User: What surface of the target does this nanobody cover? The target is a stress-response A/B barrel domain-containing protein from Polyporales.

Target: MSVLHVALAKIDQSALRQTKEEAFEEIRKIIATIPVAKRDVRVGSPLNASTTRGYDIALTMIFDDYDTFRAYLAHPKHLELLKRFGPALREMISYQIDGPGTKAKL

Starting nanobody: EVKLVESGGGLVQPGGSLRLSCAASGFTGPPKIMGWYRQTPGKQRDLVADIWRDGRTDYGDSVKGRFTISRDNTKNTVYLQMNSLKPEDTAVYYCAALGIDKNLGFYWGQGTQVTVSS

This is the structural model for those sequences.
């Protein structure tokens, strides 16, 4: 069963040394270098902020299974990502749900 | 709930020493990385030092050779020994912790003031 990983964060813009758009591109590039199978990597700002409670970044990606997701979490380049951007994060939540590609016939 | 509580800040003369402590609670096991950042008014929080669960350390260039970071994984506590203090070390020092599994995230303490009078 594939795994959809969801992470949401509150960003302190004053702690970034770059625009959000530059940070998103750097995040995408770092994630692409992580040698763990993943697809549909997305990072962005909310299209409508009225219900977000100040969470202003979302990151999503899909893994083939939960063990692959755990390998991603533990990878040194993922730790570098969190260490690079962590000082600008004020809050973060994440969770995993069943990923796409499973089609139930009801 | 994850909480980080700093202690040990204060006023010290140039050339003096201080030892900071930070206790982390609410983690399931030791955090992957614990460390110290510092901030002066109007500036970003800059890395002072961090220490990994396995003992790897990193230091900011301005504190190498003067500051020593250590941790006690049985107490989830990180320490910063600050020697040969300079006026430019004056800042609010924040404890930080990185969790990677059940406590995924980057967490901050409330900060402790260090003042080195010139």
């Amino acid at each position: 069963m594939s795994v959809l990983h969801v992470a949401l964060a509150k960003i302190d813009q004053s702690a970034l040394r770059q625009t959000k758009e530059e940070a998103f591109e750097e995040i995408r590039k770092i994630i692409a270098t992580i040698p763990v199978a993943k697809r549909d990597v997305r990072v962005g700002s909310p299209l409508n902020a009225s219900t977000t409670r100040g969470y202003d970044i979302a990151l999503t990606m899909i893994f083939d299974d939960y063990d692959t997701f755990r390998a991603y979490l533990a990878h040194p380049k993922h730790l570098e990502l969190l260490k690079r951007f962590g000082p600008a994060l004020r809050e973060m939540i994440s969770y995993q749900i069943d990923g796409p590609g499973t089609k139930a016939k009801l | 709930e994850v909480k980080l509580v700093e202690s040990g800040g204060g006023l010290v003369q140039p050339g003096g020493s201080l030892r900071l402590s930070c206790a982390a609670s609410g983690f399931t096991g030791p955090p992957k990385i614990m460390g110290w950042y510092r901030q002066t008014p109007g500036k970003q929080r800059d890395l002072v030092a961090d220490i990994w669960r396995d003992g790897r350390t990193d230091y900011g260039d301005s504190v190498k050779g003067r500051f020593t970071i250590s941790r006690d994984n049985t107490k989830n506590t990180v320490y910063l020994q600050m020697n040969s203090l300079k006026p430019e070390d004056t800042a609010v020092y924040y404890c930080a912790a990185l969790g990677i599994d059940k406590n995924l995230g980057f967490y901050w303490g409330q900060g402790t003031q260090v003042t080195v009078s010139s």

Advisor: Mainly a helical stretch from target L73 to P87, along with M92 on a strand and R17 in a loop. It is largely nonpolar, with target K83 placing a positive charge in its midst. Numbering is sequential along each chain and follows no antibody scheme. Nothing here is measured: structures and outcomes alike are computed predictions.

User: Take the starting nanobody as the reference. For binding to the target, is the I33F+D50N+L98D mutant an upgrade or a downgrade?

Advisor: A predicted downgrade, with no reliable placement on the target. D50N removes a CDR2 charge that pairs with target K83, L98D puts an acid where CDR3 meets target L82, and I33F enlarges a CDR1 residue that grazes target K83. Any of them could be responsible.

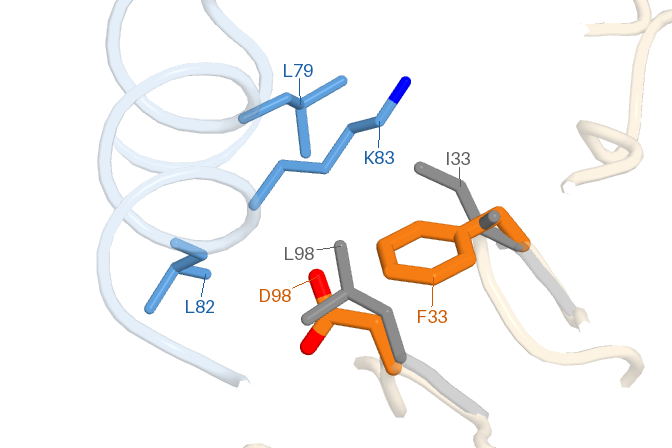
I33F and L98D, overlaid on the reference pose, with old side chains gray, new ones orange, and target L79, L82 and K83 blue. Only one of the repeated predictions is pictured each time, with dashes for its possible hydrogen bonds; the text counts only contacts that most of the models share.

User: Gain, loss or no change from D58W+G105M+F106N?

Advisor: A computed loss, and the binding position becomes uncertain. In the reference, nanobody D58 forms a salt bridge with target K83, G105 brushes target M92, and F106 rests on target G86 and P87. Charge, backbone freedom and an aromatic contact all change together, so their effects can't be separated.

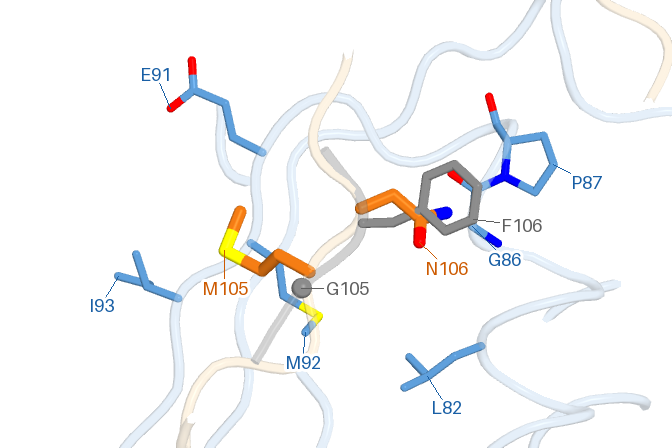
F106N and G105M, overlaid on the reference pose, near target G86, P87 and M92.

User: I'm worried L104P might wreck binding. Should I be?

Advisor: No, it is predicted to leave binding about the same, and the reference stays. L104 in CDR3 lies against target L73 and M92, whereas proline makes no consistent contact. Those leucine contacts appear dispensable.

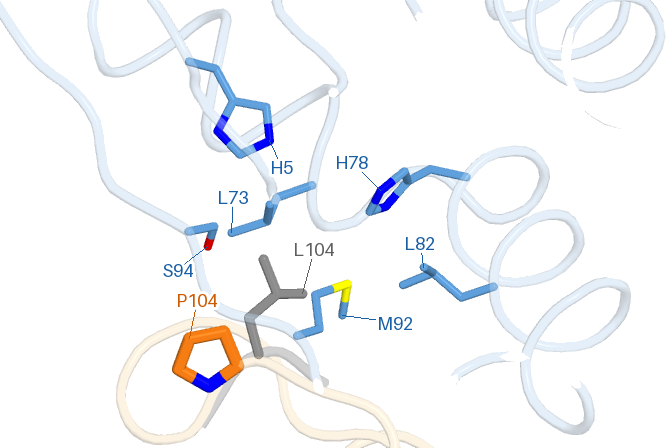
L104P with target L73, L82, M92 and S94.

User: Is binding preserved in the F106T mutant?

Advisor: No, predicted binding is reduced, and no dependable complex emerges. Target G86 has no side chain, so it and P87 offer a surface that a flat ring can cover. Threonine is probably too short and polar to replace this CDR3 phenylalanine.

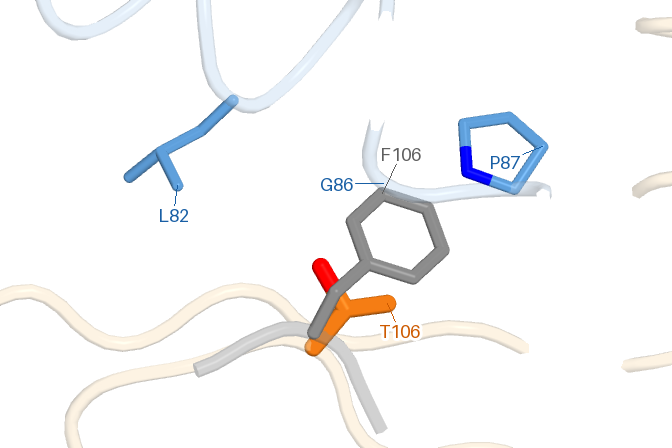
F106T, overlaid on the reference pose, with target L82, G86 and P87.

User: Should F106L be considered a downgrade from the reference?

Advisor: Yes, a predicted downgrade, again without a clear placement. Leucine keeps the position hydrophobic, which suggests that target G86 and P87 call for the ring's shape or area as well.

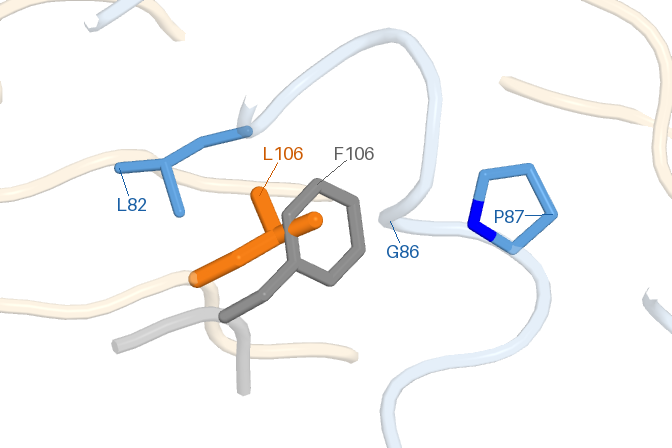
F106L beside target L82, G86 and P87.

User: Consider L98W+L104S+F106S. Does it raise, lower or preserve binding?

Advisor: It lowers modelled binding and leaves the complex unresolved. CDR3 gains bulk beside target L82, while small polar serines replace the side chains covering target L73, M92, G86 and P87. Losing nanobody F106 could be enough, though the other substitutions may contribute.

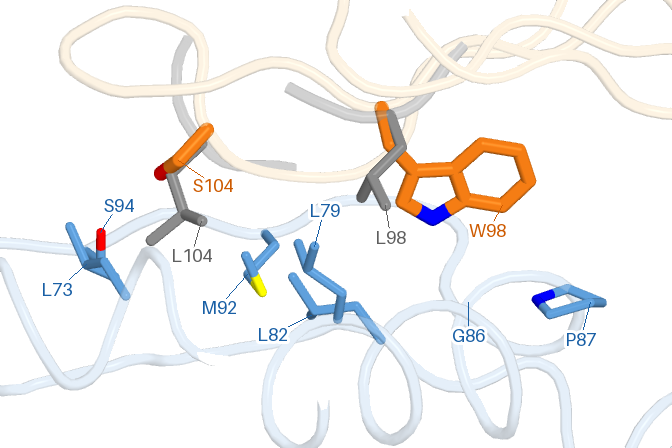
L104S and L98W, overlaid on the reference pose, near target L73, L82 and M92.

User: Is I33Q+D50R+I100M an upgrade or a downgrade?

Advisor: A downgrade in the prediction, with no trustworthy arrangement. D50R turns a partner of target K83 into a like charge, so repulsion is plausible. Nanobody I33 and I100 change too, however, and I100 in CDR3 is in light contact with target L73 and L79.

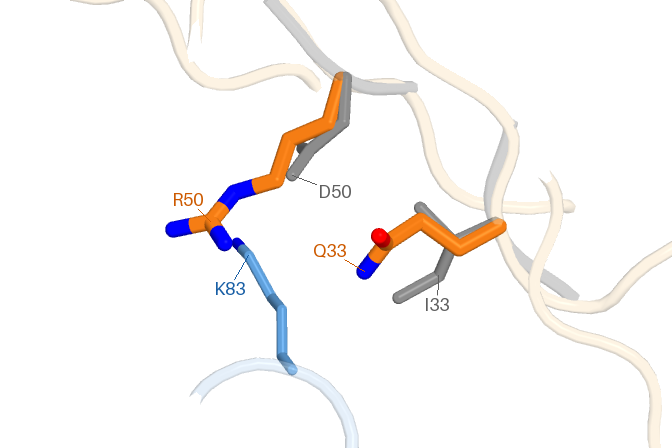
D50R and I33Q, overlaid on the reference pose, with target K83.

User: Gain, loss or no change from D50Y?

Advisor: A predicted loss, and the nanobody has no settled position. Tyrosine can form hydrogen bonds, but it is bulky and neutral, so it cannot keep aspartate's salt bridge with target K83.

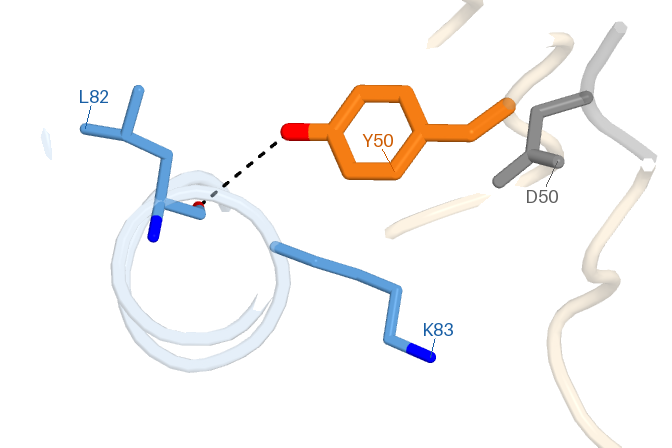
D50Y with target L82 and K83.

User: Should I worry that I100R might wreck binding?

Advisor: Yes, binding is predicted to worsen. The isoleucine only skims target L73 and L79, yet with arginine the complex can't be placed reliably. A long, charged side chain probably suits those leucines poorly.

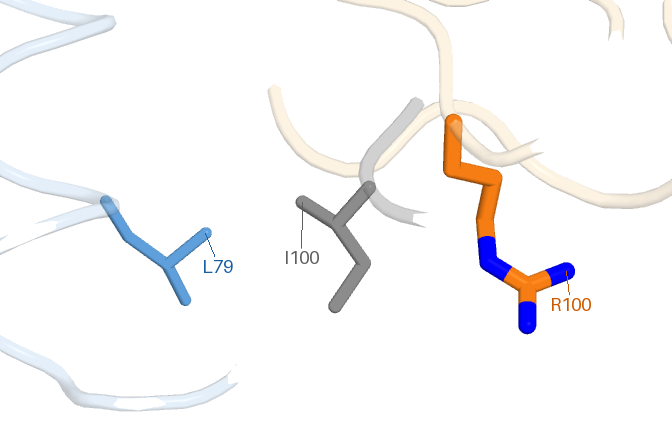
I100R with target L79.

User: Does W52L+I100D+F106L preserve binding?

Advisor: No, computed binding falls and the geometry is uncertain. The mutant shrinks the CDR2 tryptophan lying on target L79, puts an acid near target L73 and L79, and removes the ring over target G86 and P87. F106L is unfavorable alone, so this says little about the other two.

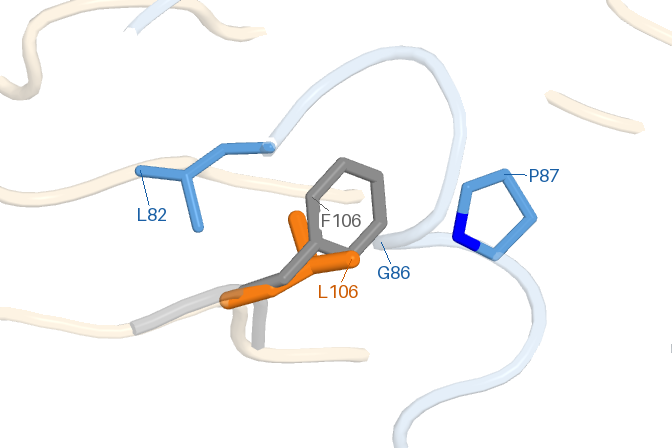
F106L, overlaid on the reference pose, with target L82, G86 and P87.

User: Would I100V+D101G+F106H count as a downgrade from the reference?

Advisor: Yes, an expected downgrade, with no convincing bound structure. Histidine offers target G86 and P87 a smaller, more polar ring, which may be the cause. The mutant also trims nanobody I100 and replaces D101, which has no stable target contact, and none of these effects is isolated.

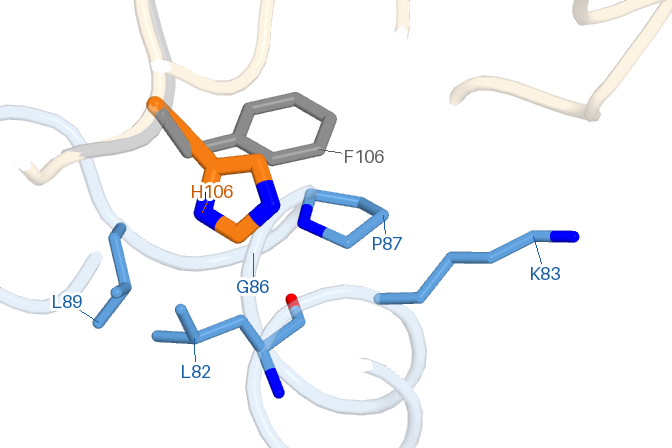
F106H, overlaid on the reference pose, near target L82, G86, P87 and L89.

User: Consider D50T. Does it raise, lower or preserve binding?

Advisor: It lowers predicted binding, leaving the placement in doubt. Threonine is close to aspartate in size but uncharged. Since both it and tyrosine fare worse, the missing salt bridge to target K83 is a likelier explanation than crowding.

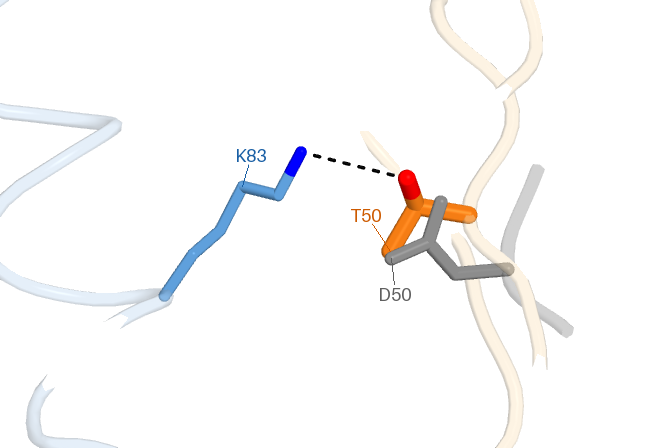
D50T with target K83.

User: Is I33Y an upgrade or a downgrade?

Advisor: Neither; it is a predicted sideways move and isn't kept. Tyrosine lies against target K83, which isoleucine only grazes, and nanobody Q44 gains a hydrogen bond to the backbone of target S14. Meanwhile nanobody D58 loses its salt bridge with target K83, so the changes may cancel.

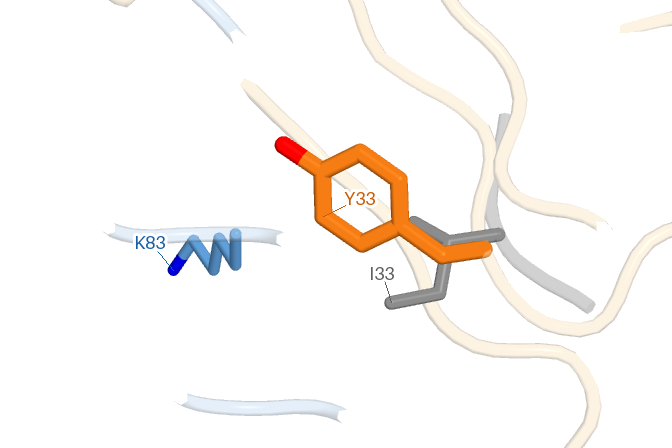
I33Y with target K83.

User: Gain, loss or no change from W52Q?

Advisor: A predicted gain, so this mutant becomes the reference. Tryptophan rests on target L79, while the smaller, polar glutamine has no persistent target contact. The contacts don't explain the improvement.

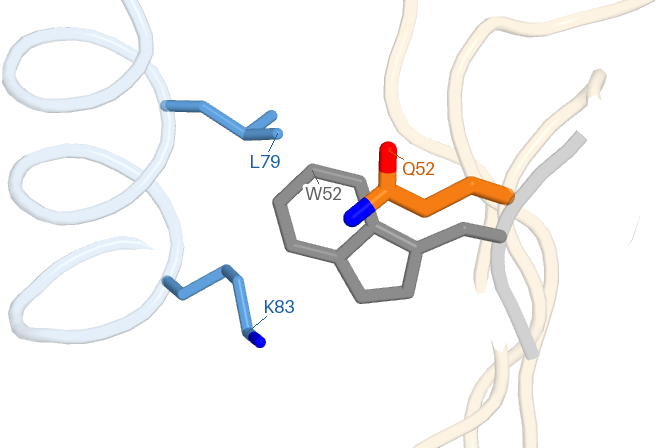
W52Q with target L79 and K83.

User: I'm worried that adding F106S might wreck binding. Should I be?

Advisor: Yes, binding is predicted to worsen greatly, with no credible placement. Serine likely leaves target G86 and P87 uncovered, in keeping with the threonine and leucine results.

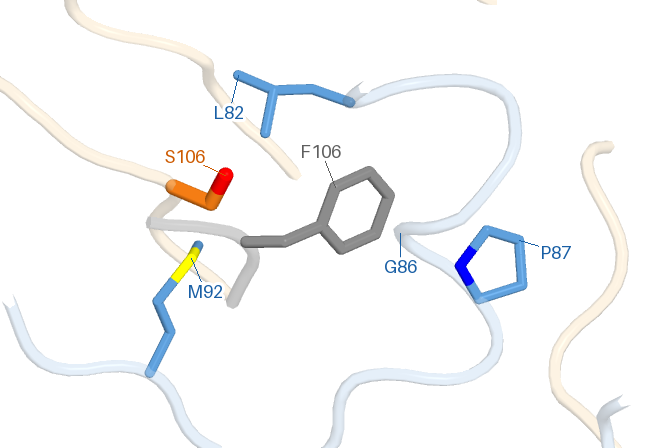
F106S with target L82, G86, P87 and M92.

User: Is binding preserved in K32Q+Q52W+I100V?

Advisor: Preserved and greatly improved in the prediction, making this the new reference. Nanobody Q32 keeps lysine's contact with target L79 without its charge. The restored W52 now lies across target P76, L79 and E80. V100 settles against target L79 and L82, whereas isoleucine in the previous reference only brushes target L73 and A74.

Elsewhere, nanobody Q44 gains a hydrogen bond to the backbone of target S14, and D50 fits closer to target K83. Nanobody R45 gains a backbone hydrogen bond to target R17 and is no longer near the like charge of target R90. Nanobody L98 loses its contact with target L79, as does L104 with target L73.

Because W52 is the starting residue, the advance over the start comes from K32Q, I100V or both, perhaps by letting the nanobody seat differently. I100V also appears in an unfavorable mutant with D101G+F106H, so it guarantees nothing alone.

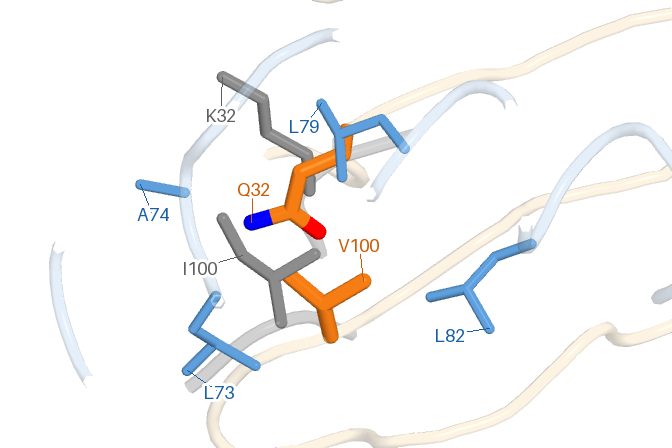
I100V and K32Q with target L73, A74, L79 and L82.

User: Should D101E be considered a downgrade from that reference?

Advisor: No, it is essentially a lateral move in the model, and D101 stays. Either acid only skims target L73. Nanobody V100 picks up a contact with that leucine, without evident benefit.

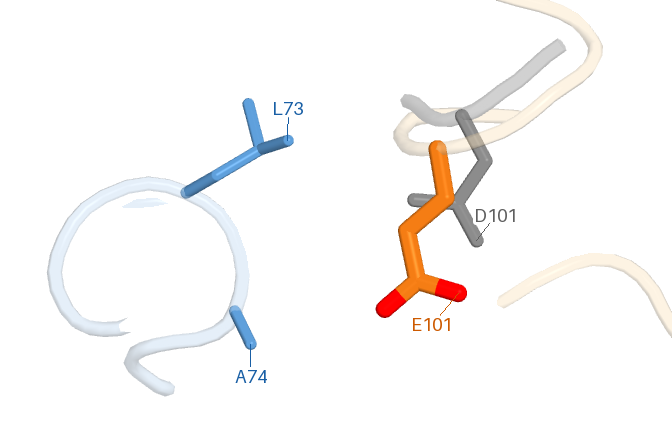
D101E with target L73 and A74.

User: Consider W52H+V100F+F106I. Does it raise, lower or preserve binding?

Advisor: It sharply lowers predicted binding, and no reliable complex remains. Histidine offers less surface to target P76, L79 and E80, phenylalanine may crowd target L79 and L82, and isoleucine has no ring for target G86 and P87. The loss can't be assigned to any one substitution.

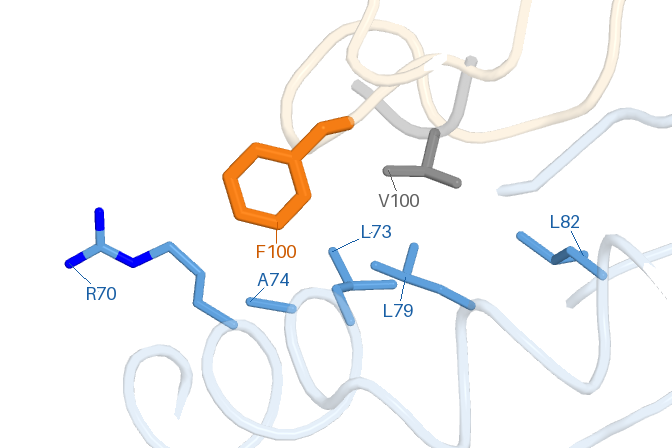
V100F with target L73, A74, L79 and L82.

User: Which design is best overall?

Advisor: The starting nanobody with K32Q+I100V, position 52 having returned to tryptophan. Its predicted binding is far better than the start's, although confidence in the modelled interface is moderate.

Final nanobody: EVKLVESGGGLVQPGGSLRLSCAASGFTGPPQIMGWYRQTPGKQRDLVADIWRDGRTDYGDSVKGRFTISRDNTKNTVYLQMNSLKPEDTAVYYCAALGVDKNLGFYWGQGTQVTVSS

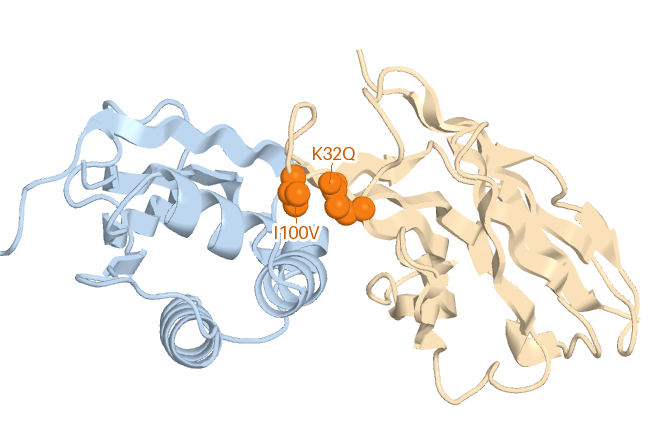
The final complex, with the target pale blue, the nanobody pale orange, and the K32Q and I100V side chains as orange spheres.

User: What does this target want from a binder?

Advisor: The predictions most clearly favor phenylalanine at nanobody position 106, over target G86 and P87, and aspartate at 50, paired with target K83. Nanobody D58 also pairs with that lysine.

Around target L79 and L82, they favor neutral Q32 together with compact, nonpolar V100 on the nanobody, alongside its L98. Nanobody W52 covers target P76, L79 and E80 in that setting, though glutamine does better in the starting one. In the final model, nanobody R56 pairs with target E80, framework Y37 and W108 meet target P87, and framework Q44, R45 and D46 engage target R17, but no substitution tests these.

The predictions argue against smaller or more polar side chains at nanobody position 106, losing the negative charge at 50, and placing a charge at 100. Positions 33, 101 and 104 each tolerate the substitution tried alone there, with no predicted gain.